Designing a minibinder against a fungal acyltransferase

A phenylalanine sits on one of the target's helices, its oily ring flanked by charged neighbors. It belongs to an acyl-CoA N-acyltransferase from the Dothideomycetes fungi, and our 83-residue minibinder starts out lying against it.

The target sequence, which may be one domain of the protein: MASEYTLCEASPADAKAIASLFSLSWTSPFTRLQFSDVDPPTLAADMAPRIEQHMVKPNIRFIVMRDHETQEVIAVAQWSFPSEEDPEQRKETAEEKAERDKFNDEVYRNKLPEKSNKDLIMEFTVGLRTLRKGVLKGRKHYLLENLATHPDHRGKGLASRLIEWVFPKADEDDVVVYLDTASDNNAMRLYKRLGFEEKGSQTIEDLSKYGGEGSETHVALIRYPKSQS

The starting binder: PNVEKIYEDYTLEELLEAAENGDKAALRALFRKQRKFVRENAGDDEELYRELVKAIVDWFDEQGQTEVLYAILEANGFNVSLF

Structure prediction before any mutation:
């Protein structure tokens, strides 16, 4: 089973395949509410240039699983490595940081897919950023940004291999690993088995104002390096 | 040295060229000029603020400079997601 798949770093040639995996794998009601009027091929086409651009950044790594025989990408983890805050931005006052965040959020909102639920996406994005900052409190960290496994290849331990890939690095660097996920995500058991601990949450209380139902809770999870555990 | 002061005298076109070459100081200066423009013209008018930011984004898109816009966001500390 392990020999059926090869773990390696992605190259720019993989960007479209990775975008396809994300668009096919993100099927939860909450994800559909964010992008319900954007079909998967269109979503993948919009994502692929962003993925290519991220691949050339030194602190962003895409780790993939390839089917050994076909070499097709069938699972992916997007990792952000610890980076230093820009010295200029570290000197900003709270007011200056808030002004920069407001401008950046508005620019980002204007780049969201035309048929996406922009108000929901922005509340979610800002909420997760606030959750992460509150839990991490300025600590250096490895961040799992995105994780996807092709539906036909789930249940084979691929996600755990992609996640565990970072652990020796985090242990050597003596830094935490952070992720957040839906509180009802089936992968929650996997993350806890891998040593992640729940450290906070944020909830969008009423999805009906966005055309959905009920509420949505995301939880922040941290894995401590061996020296701190 | 104050790198931001150095770039204050650059035209928008000169800043875009430097930004396309990955100059982080130029990227920050470009966005600082845009933020200042929006702040000075919108004041406390939130609707006008949003209109001005949209106009800026539309301009970059119309010029085929979408990638520069994302690079600017990242150089200013915004963690650009896949959208």
């Amino acid at each position: 089973m392990a020999s059926e798949y090869t773990l390696c770093e992605a190259s720019p040639a993989d960007a479209k395949a990775i975008a396809s995996l994300f668009s096919l794998s993100w099927t939860s009601p909450f994800t559909r509410l964010q992008f319900s009027d954007v079909d998967p091929p269109t979503l993948a086409a919009d994502m692929a240039p962003r993925i290519e651009q991220h691949m050339v950044k030194p602190n962003i790594r895409f780790i993939v699983m390839r089917d050994h025989e076909t070499q097709e990408v069938i699972a992916v983890a997007q990792w952000s490595f610890p980076s230093e805050e820009d010295p200029e931005q570290r000197k900003e006052t709270a007011e200056e940081k808030a002004e920069r965040d407001k401008f950046n959020d508005e620019v980002y909102r204007n780049k969201l897919p035309e048929k996406s639920n922009k108000d929901l996406i922005m509340e979610f994005t800002v909420g997760l950023r606030t959750l992460r900052k509150g839990v991490l409190k300025g600590r250096k960290h490895y961040l799992l940004e995105n994780l996807a496994t092709h539906p036909d290849h789930r249940g084979k331990g691929l996600a755990s291999r992609l996640i565990e890939w970072v652990f020796p690095k985090a242990d050597e660097d003596d830094v935490v690993v952070y992720l957040d996920t839906a509180s009802d995500n089936n992968a929650m058991r996997l993350y806890k088995r891998l040593g992640f601990e729940e450290k906070g949450s944020q909830t969008i209380e009423d999805l009906s104002k966005y055309g959905g139902e009920g509420s949505e809770t995301h939880v922040a999870l941290i894995r401590y390096p061996k020296s701190q555990s | 040295p104050n790198v931001e002061k150095i770039y204050e005298d650059y035209t928008l076109e000169e800043l875009l060229e430097a930004a396309e070459n990955g100059d982080k100081a130029a990227l920050r200066a470009l966005f600082r000029k845009q933020r200042k423009f929006v702040r000075e013209n919108a004041g406390d008018d939130e609707e006008l603020y949003r209109e001005l930011v949209k106009a800026i984004v539309d301009w970059f898109d119309e010029q085929g400079q979408t990638e520069v816009l994302y690079a600017i966001l990242e150089a200013n500390g915004f963690n650009v997601s896949l959208f």

All structures and binding outcomes here are computed, and none has been measured. In each round, a script makes one swap in the parent sequence, meaning the best design so far.

Round 1. Swapping the binder's Glu74 to Lys is predicted to diminish binding. On the fifth helix, the glutamate hydrogen-bonds to the target's His54 and forms a salt bridge, a pairing of opposite charges, with its Lys57. The lysine only grazes them, probably because it brings positive charge to an already positive patch. Glu74 stays.

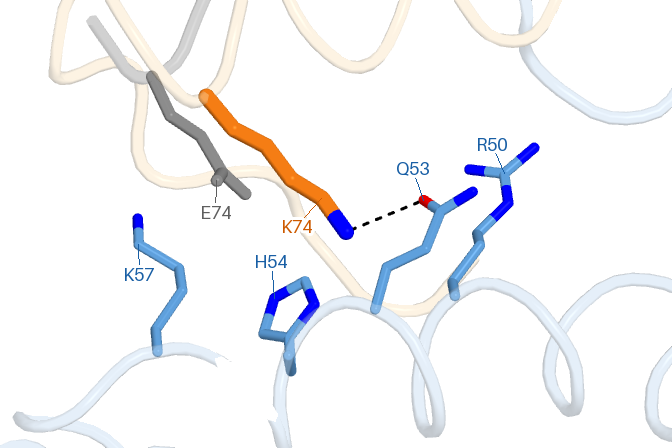
Glu74 to Lys near the target's Arg50, Gln53, His54 and Lys57, with the old side chain gray, the new one orange and target residues blue. Only one of the repeated predictions is pictured each time, with dashes for its possible hydrogen bonds; the text goes by what most predictions agree on, which may be fewer bonds.

Round 2. Changing Leu69 to Glu, on the same binder helix, leaves predicted binding about level. Leucine packs against the target's Val107 and Lys111. Glutamate gives up the valine but still rests on the lysine and adds a salt bridge to it, so the loss and gain may cancel. The parent sequence keeps its leucine.

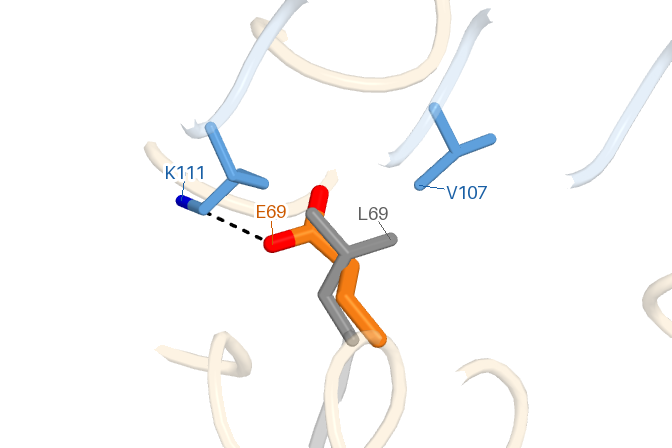
Leu69 to Glu, with the target's Val107 and Lys111.

Round 3. Val53 to Phe, on the binder's fourth helix, is predicted to diminish binding sharply. Valine nestles against the target's Phe103, Glu106 and Val107, whereas the variant has no reliable docked position. A phenyl ring suits oily surroundings, but it may be too bulky for this spot. The swap is dropped.

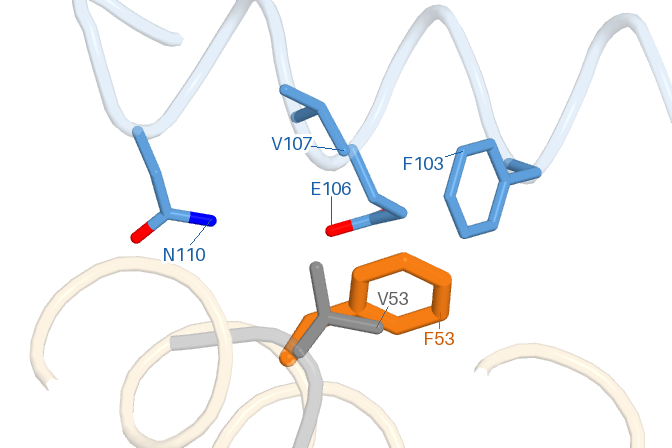
Val53 to Phe, with the target's Phe103, Glu106, Val107 and Asn110.

Round 4. With Tyr70 changed to Gln on the binder's fifth helix, predicted binding diminishes. The tyrosine lies against the target's Arg50 and Lys111, whose long side chains pair well with an aromatic face. Glutamine offers only a hydrogen bond to that arginine, apparently a poor exchange, and the binder's Glu67 loses its hydrogen bond to the target's Gln53. Tyrosine remains.

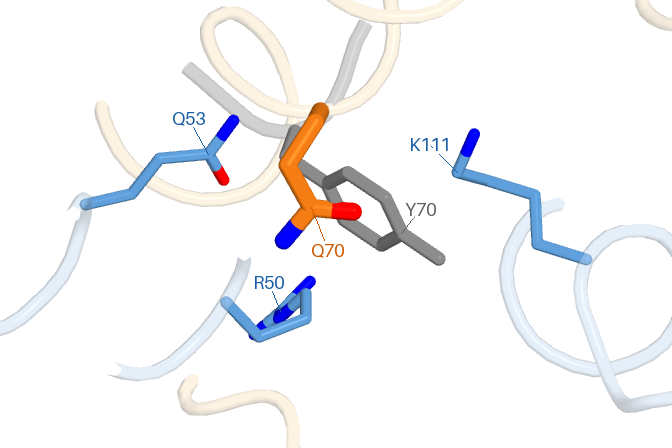
Tyr70 to Gln, with the target's Arg50, Gln53 and Lys111.

Round 5. Replacing Glu4 with Tyr on the binder's first helix is predicted to diminish binding greatly. The glutamate touches the target's Glu88, an awkward meeting of negative charges that tyrosine would remove. Yet the variant cannot be placed on the target with confidence. The contacts do not explain this, and Glu4 is kept.

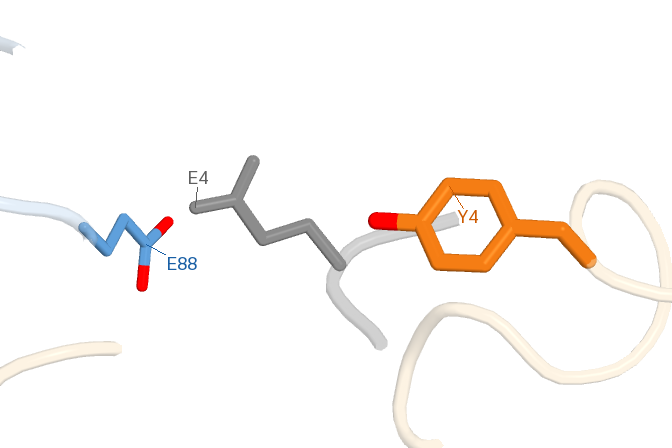
Glu4 to Tyr near the target's Glu88, with the variant overlaid on the earlier design's pose.

Round 6. Arg28 to Lys, on the binder's third helix, makes little difference to predicted binding. Arginine packs against the target's Asp86 and forms a salt bridge with it, while lysine bridges to both Asp86 and Glu88. Either positive side chain seems to suit this acidic patch. The parent sequence is unchanged.

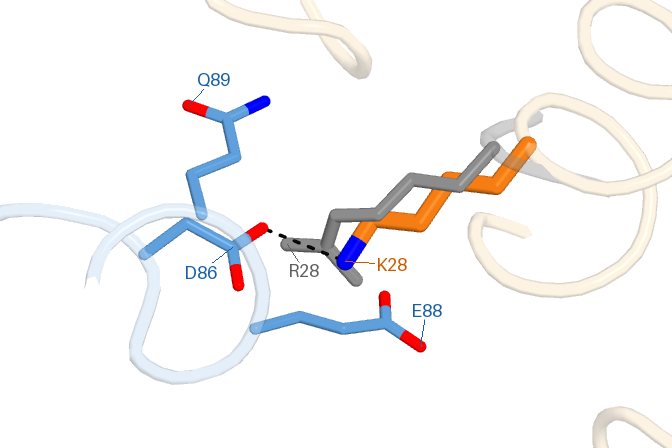
Arg28 to Lys, with the target's Asp86, Glu88 and Gln89.

Round 7. Swapping the binder's Val53 to Lys is predicted to diminish binding severely. The binder adopts a different pose, in which the lysine has no lasting contact with the target. Valine's place against the target's Phe103 and Val107 is likely a poor home for a long, charged chain. Together with round 3, this suggests a snug space that needs a small nonpolar residue, so valine stays.

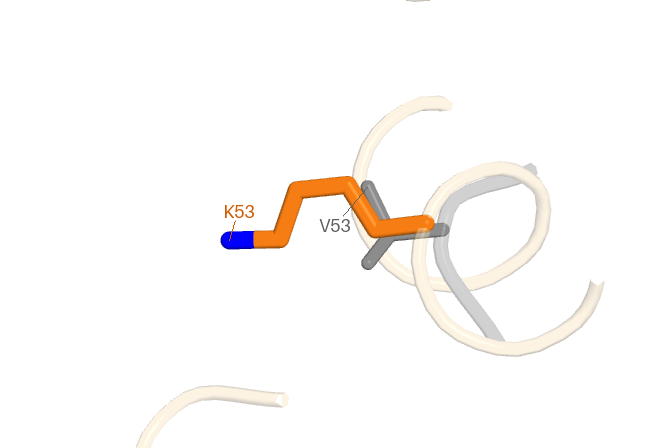
Val53 to Lys, with the old binder overlaid on the new pose and no target residue near enough to draw.

Round 8. When the binder's Glu74 becomes Gln, predicted binding holds roughly steady. Glutamine loses the salt bridge to the target's Lys57 but still packs against it and hydrogen-bonds to the target's His54. The negative charge therefore looks dispensable, and the trouble in round 1 may have been the arrival of a positive one. With nothing gained, Glu74 is retained.

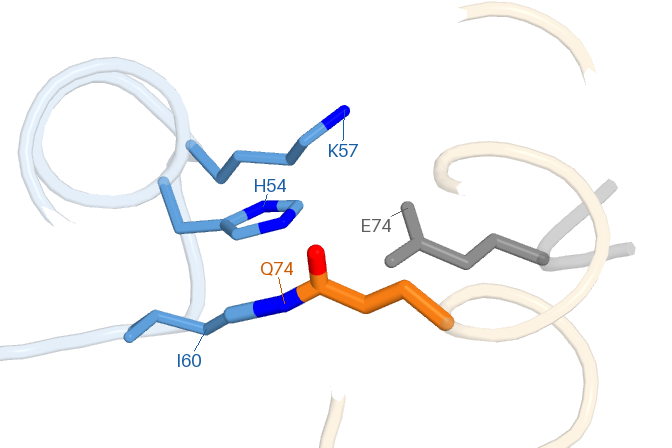
Glu74 to Gln, with the target's His54, Lys57 and Ile60.

Round 9. A steep drop in binding is predicted for Glu46 to Tyr, on the binder's fourth helix. The glutamate forms a salt bridge with the target's Lys102, and the tyrosine variant has no dependable pose. The lost charge, the added bulk or both could be responsible. This swap is discarded.

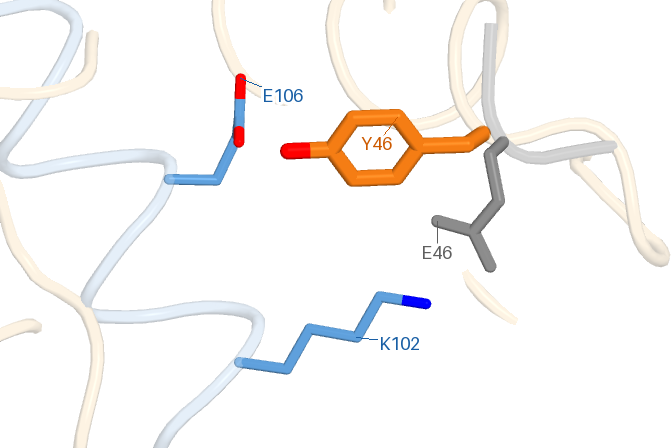
Glu46 to Tyr near the target's Lys102 and Glu106, with the variant overlaid on the earlier design's pose.

Round 10. Val80 to Pro, in the binder's C-terminal loop, is predicted to boost binding. Valine only brushes the target's His54, but with proline here the backbone hydrogen-bonds to it. Proline's ring restricts backbone rotation and may hold the loop in a shape that presents its carbonyl oxygen to the histidine. Pro80 joins the parent sequence.

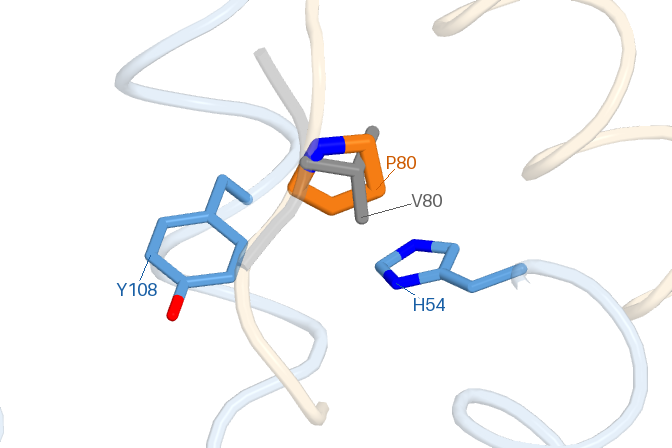
Val80 to Pro, with the target's His54 and Tyr108.

Round 11. Tyr70 to Gln, now in the binder carrying Pro80, is predicted to diminish binding. Where tyrosine packs against the target's Arg50 and Lys111, glutamine merely skims them and the target's Gln53. The binder's Glu67 also loses its salt bridge to that arginine. As in round 4, the ring's broad surface seems hard to replace, and it stays.

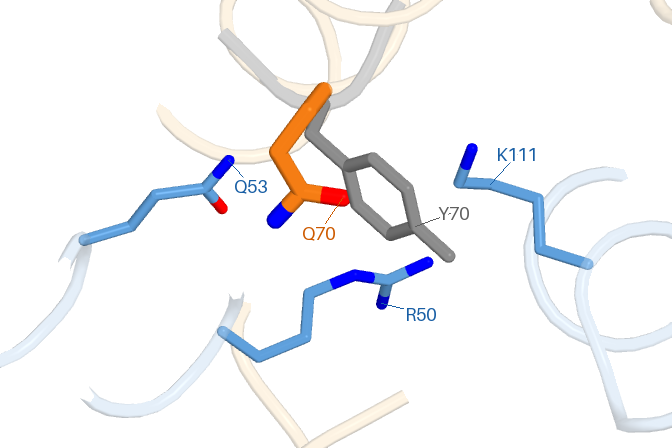
Tyr70 to Gln in the Pro80 binder, with the target's Arg50, Gln53 and Lys111.

Round 12. Changing Glu74 to Lys in the Pro80 binder diminishes predicted binding. The lysine still touches the target's Lys57, but like charges replace the salt bridge. The binder's Glu67 and Tyr70 also lose their hold on the target's Arg50. Since neutral glutamine is tolerated in round 8, repulsion is the likelier cause, and glutamate is kept.

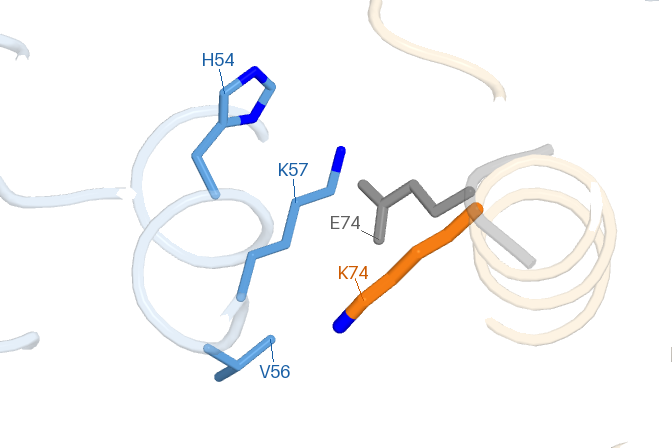
Glu74 to Lys in the Pro80 binder, with the target's His54, Val56 and Lys57.

Round 13. Trimming the binder's Leu69 to Ala is predicted to diminish binding drastically. Leucine rests on the target's Val107, while alanine makes no stable contact and the binder sits in a different pose. Glutamate is tolerated in round 2, so enough length to fill the space may matter more than being strictly nonpolar. Leu69 remains.

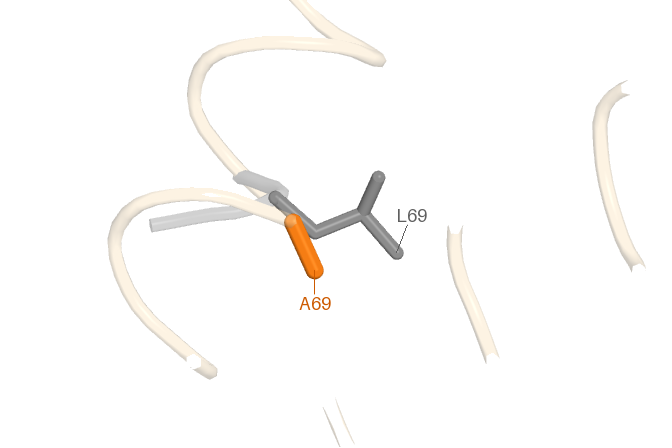
Leu69 to Ala, with the old binder overlaid on the new pose and no target residue within drawing range.

Round 14. A boost in binding is predicted for Asn21 to Arg, on the binder's second helix. Neither side chain touches the target consistently. Elsewhere, the binder's Glu74 gains a salt bridge to the target's Arg50, and the binder's Leu73 shifts from the target's Asn104 to its Phe103, while some other contacts lapse. The effect appears indirect, and the contacts do not reveal its cause. Arg21 is carried forward.

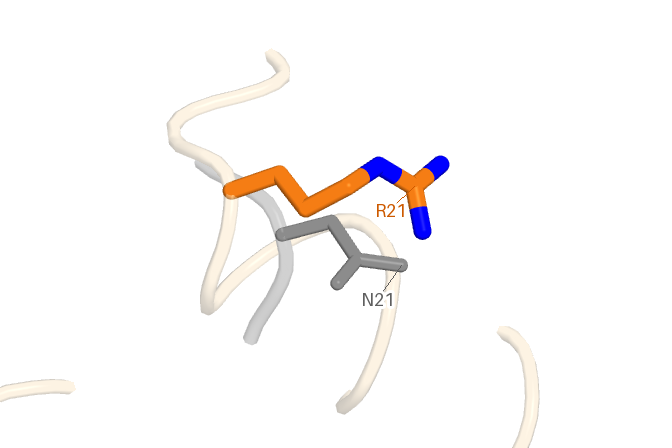
Asn21 to Arg, with the old binder overlaid on the new pose and no target residue close enough to show.

Round 15. Lys36 to Arg, on the binder's third helix, is predicted to diminish binding. The charge is the same, and neither residue holds a contact with the target. In the variant, the binder's neighboring Arg35 comes close to the target's Arg100, and the binder's Leu73 leaves the target's Phe103. These shifts may contribute, though their link to the swap is unclear. Lys36 stays.

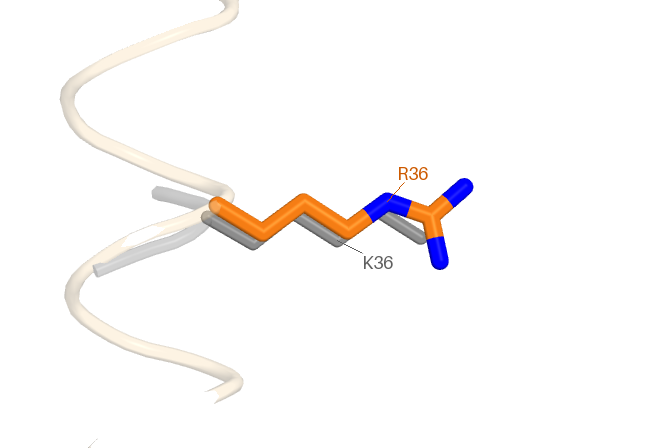
Lys36 to Arg, with no target residue near enough to draw.

Round 16. Swapping Phe31 to His, also on the binder's third helix, is predicted to boost binding. Phenylalanine packs against the target's Arg100, Phe103 and Asn104. Histidine keeps the packing on the arginine and phenylalanine and adds a hydrogen bond to the asparagine. A flat ring with polar nitrogens plausibly suits this partly oily, partly polar spot better. His31 enters the parent sequence.

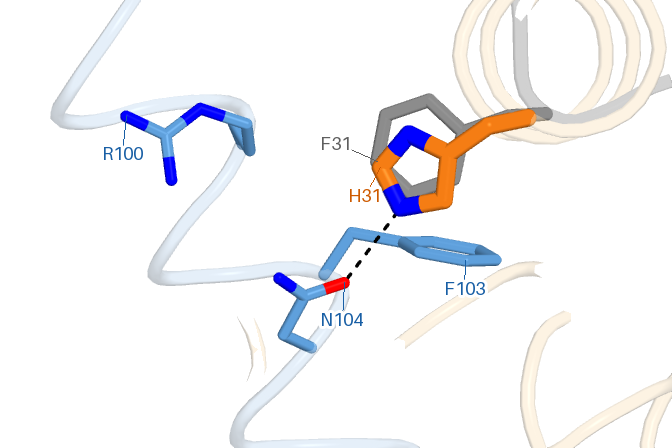
Phe31 to His, with the target's Arg100, Phe103 and Asn104.

The best design combines Val80 to Pro, Asn21 to Arg and Phe31 to His. It is predicted to bind far better than the starting binder, with a confidently modelled interface.

Its sequence: PNVEKIYEDYTLEELLEAAERGDKAALRALHRKQRKFVRENAGDDEELYRELVKAIVDWFDEQGQTEVLYAILEANGFNPSLF

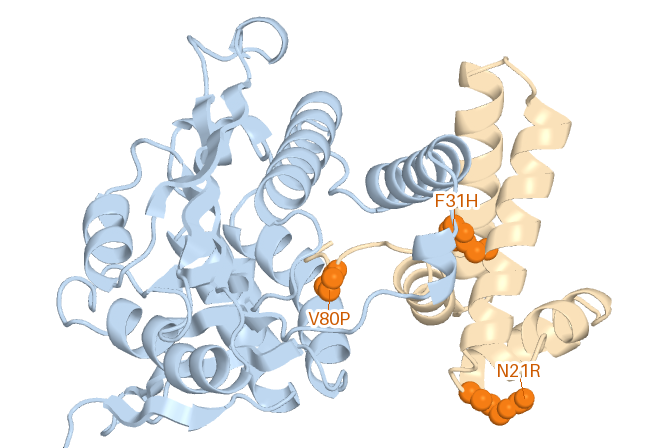
The final complex, with the target pale blue, the binder pale orange and the side chains that differ from the start shown as orange spheres.

So what does this target want? The predictions favor a close fit over its Phe103 and Val107. That means a small nonpolar residue at binder position 53, a side chain with leucine's reach at 69, and a ring that can hydrogen-bond at 31. They disfavor bulk or a long, charged chain at 53, and a stub like alanine at 69.

Around that core, the predictions favor an aromatic binder residue at 70, against the target's Arg50 and Lys111, and glutamate or glutamine at 74, where lysine is best avoided. Binder position 28 accepts either arginine or lysine opposite the target's Asp86. The binder's glutamates at 46 and 4 are both preferred to tyrosine, though only the first has a salt bridge to suggest why.

In the binder's tail, proline is favored at 80. Nearby Leu82 and Phe83 cover a hydrophobic patch that includes the target's Phe22, Trp26, Phe35 and Met47, although no round tests them. Even away from direct contact, the predictions prefer arginine to asparagine at binder position 21 and lysine to arginine at 36, for reasons the contacts leave open.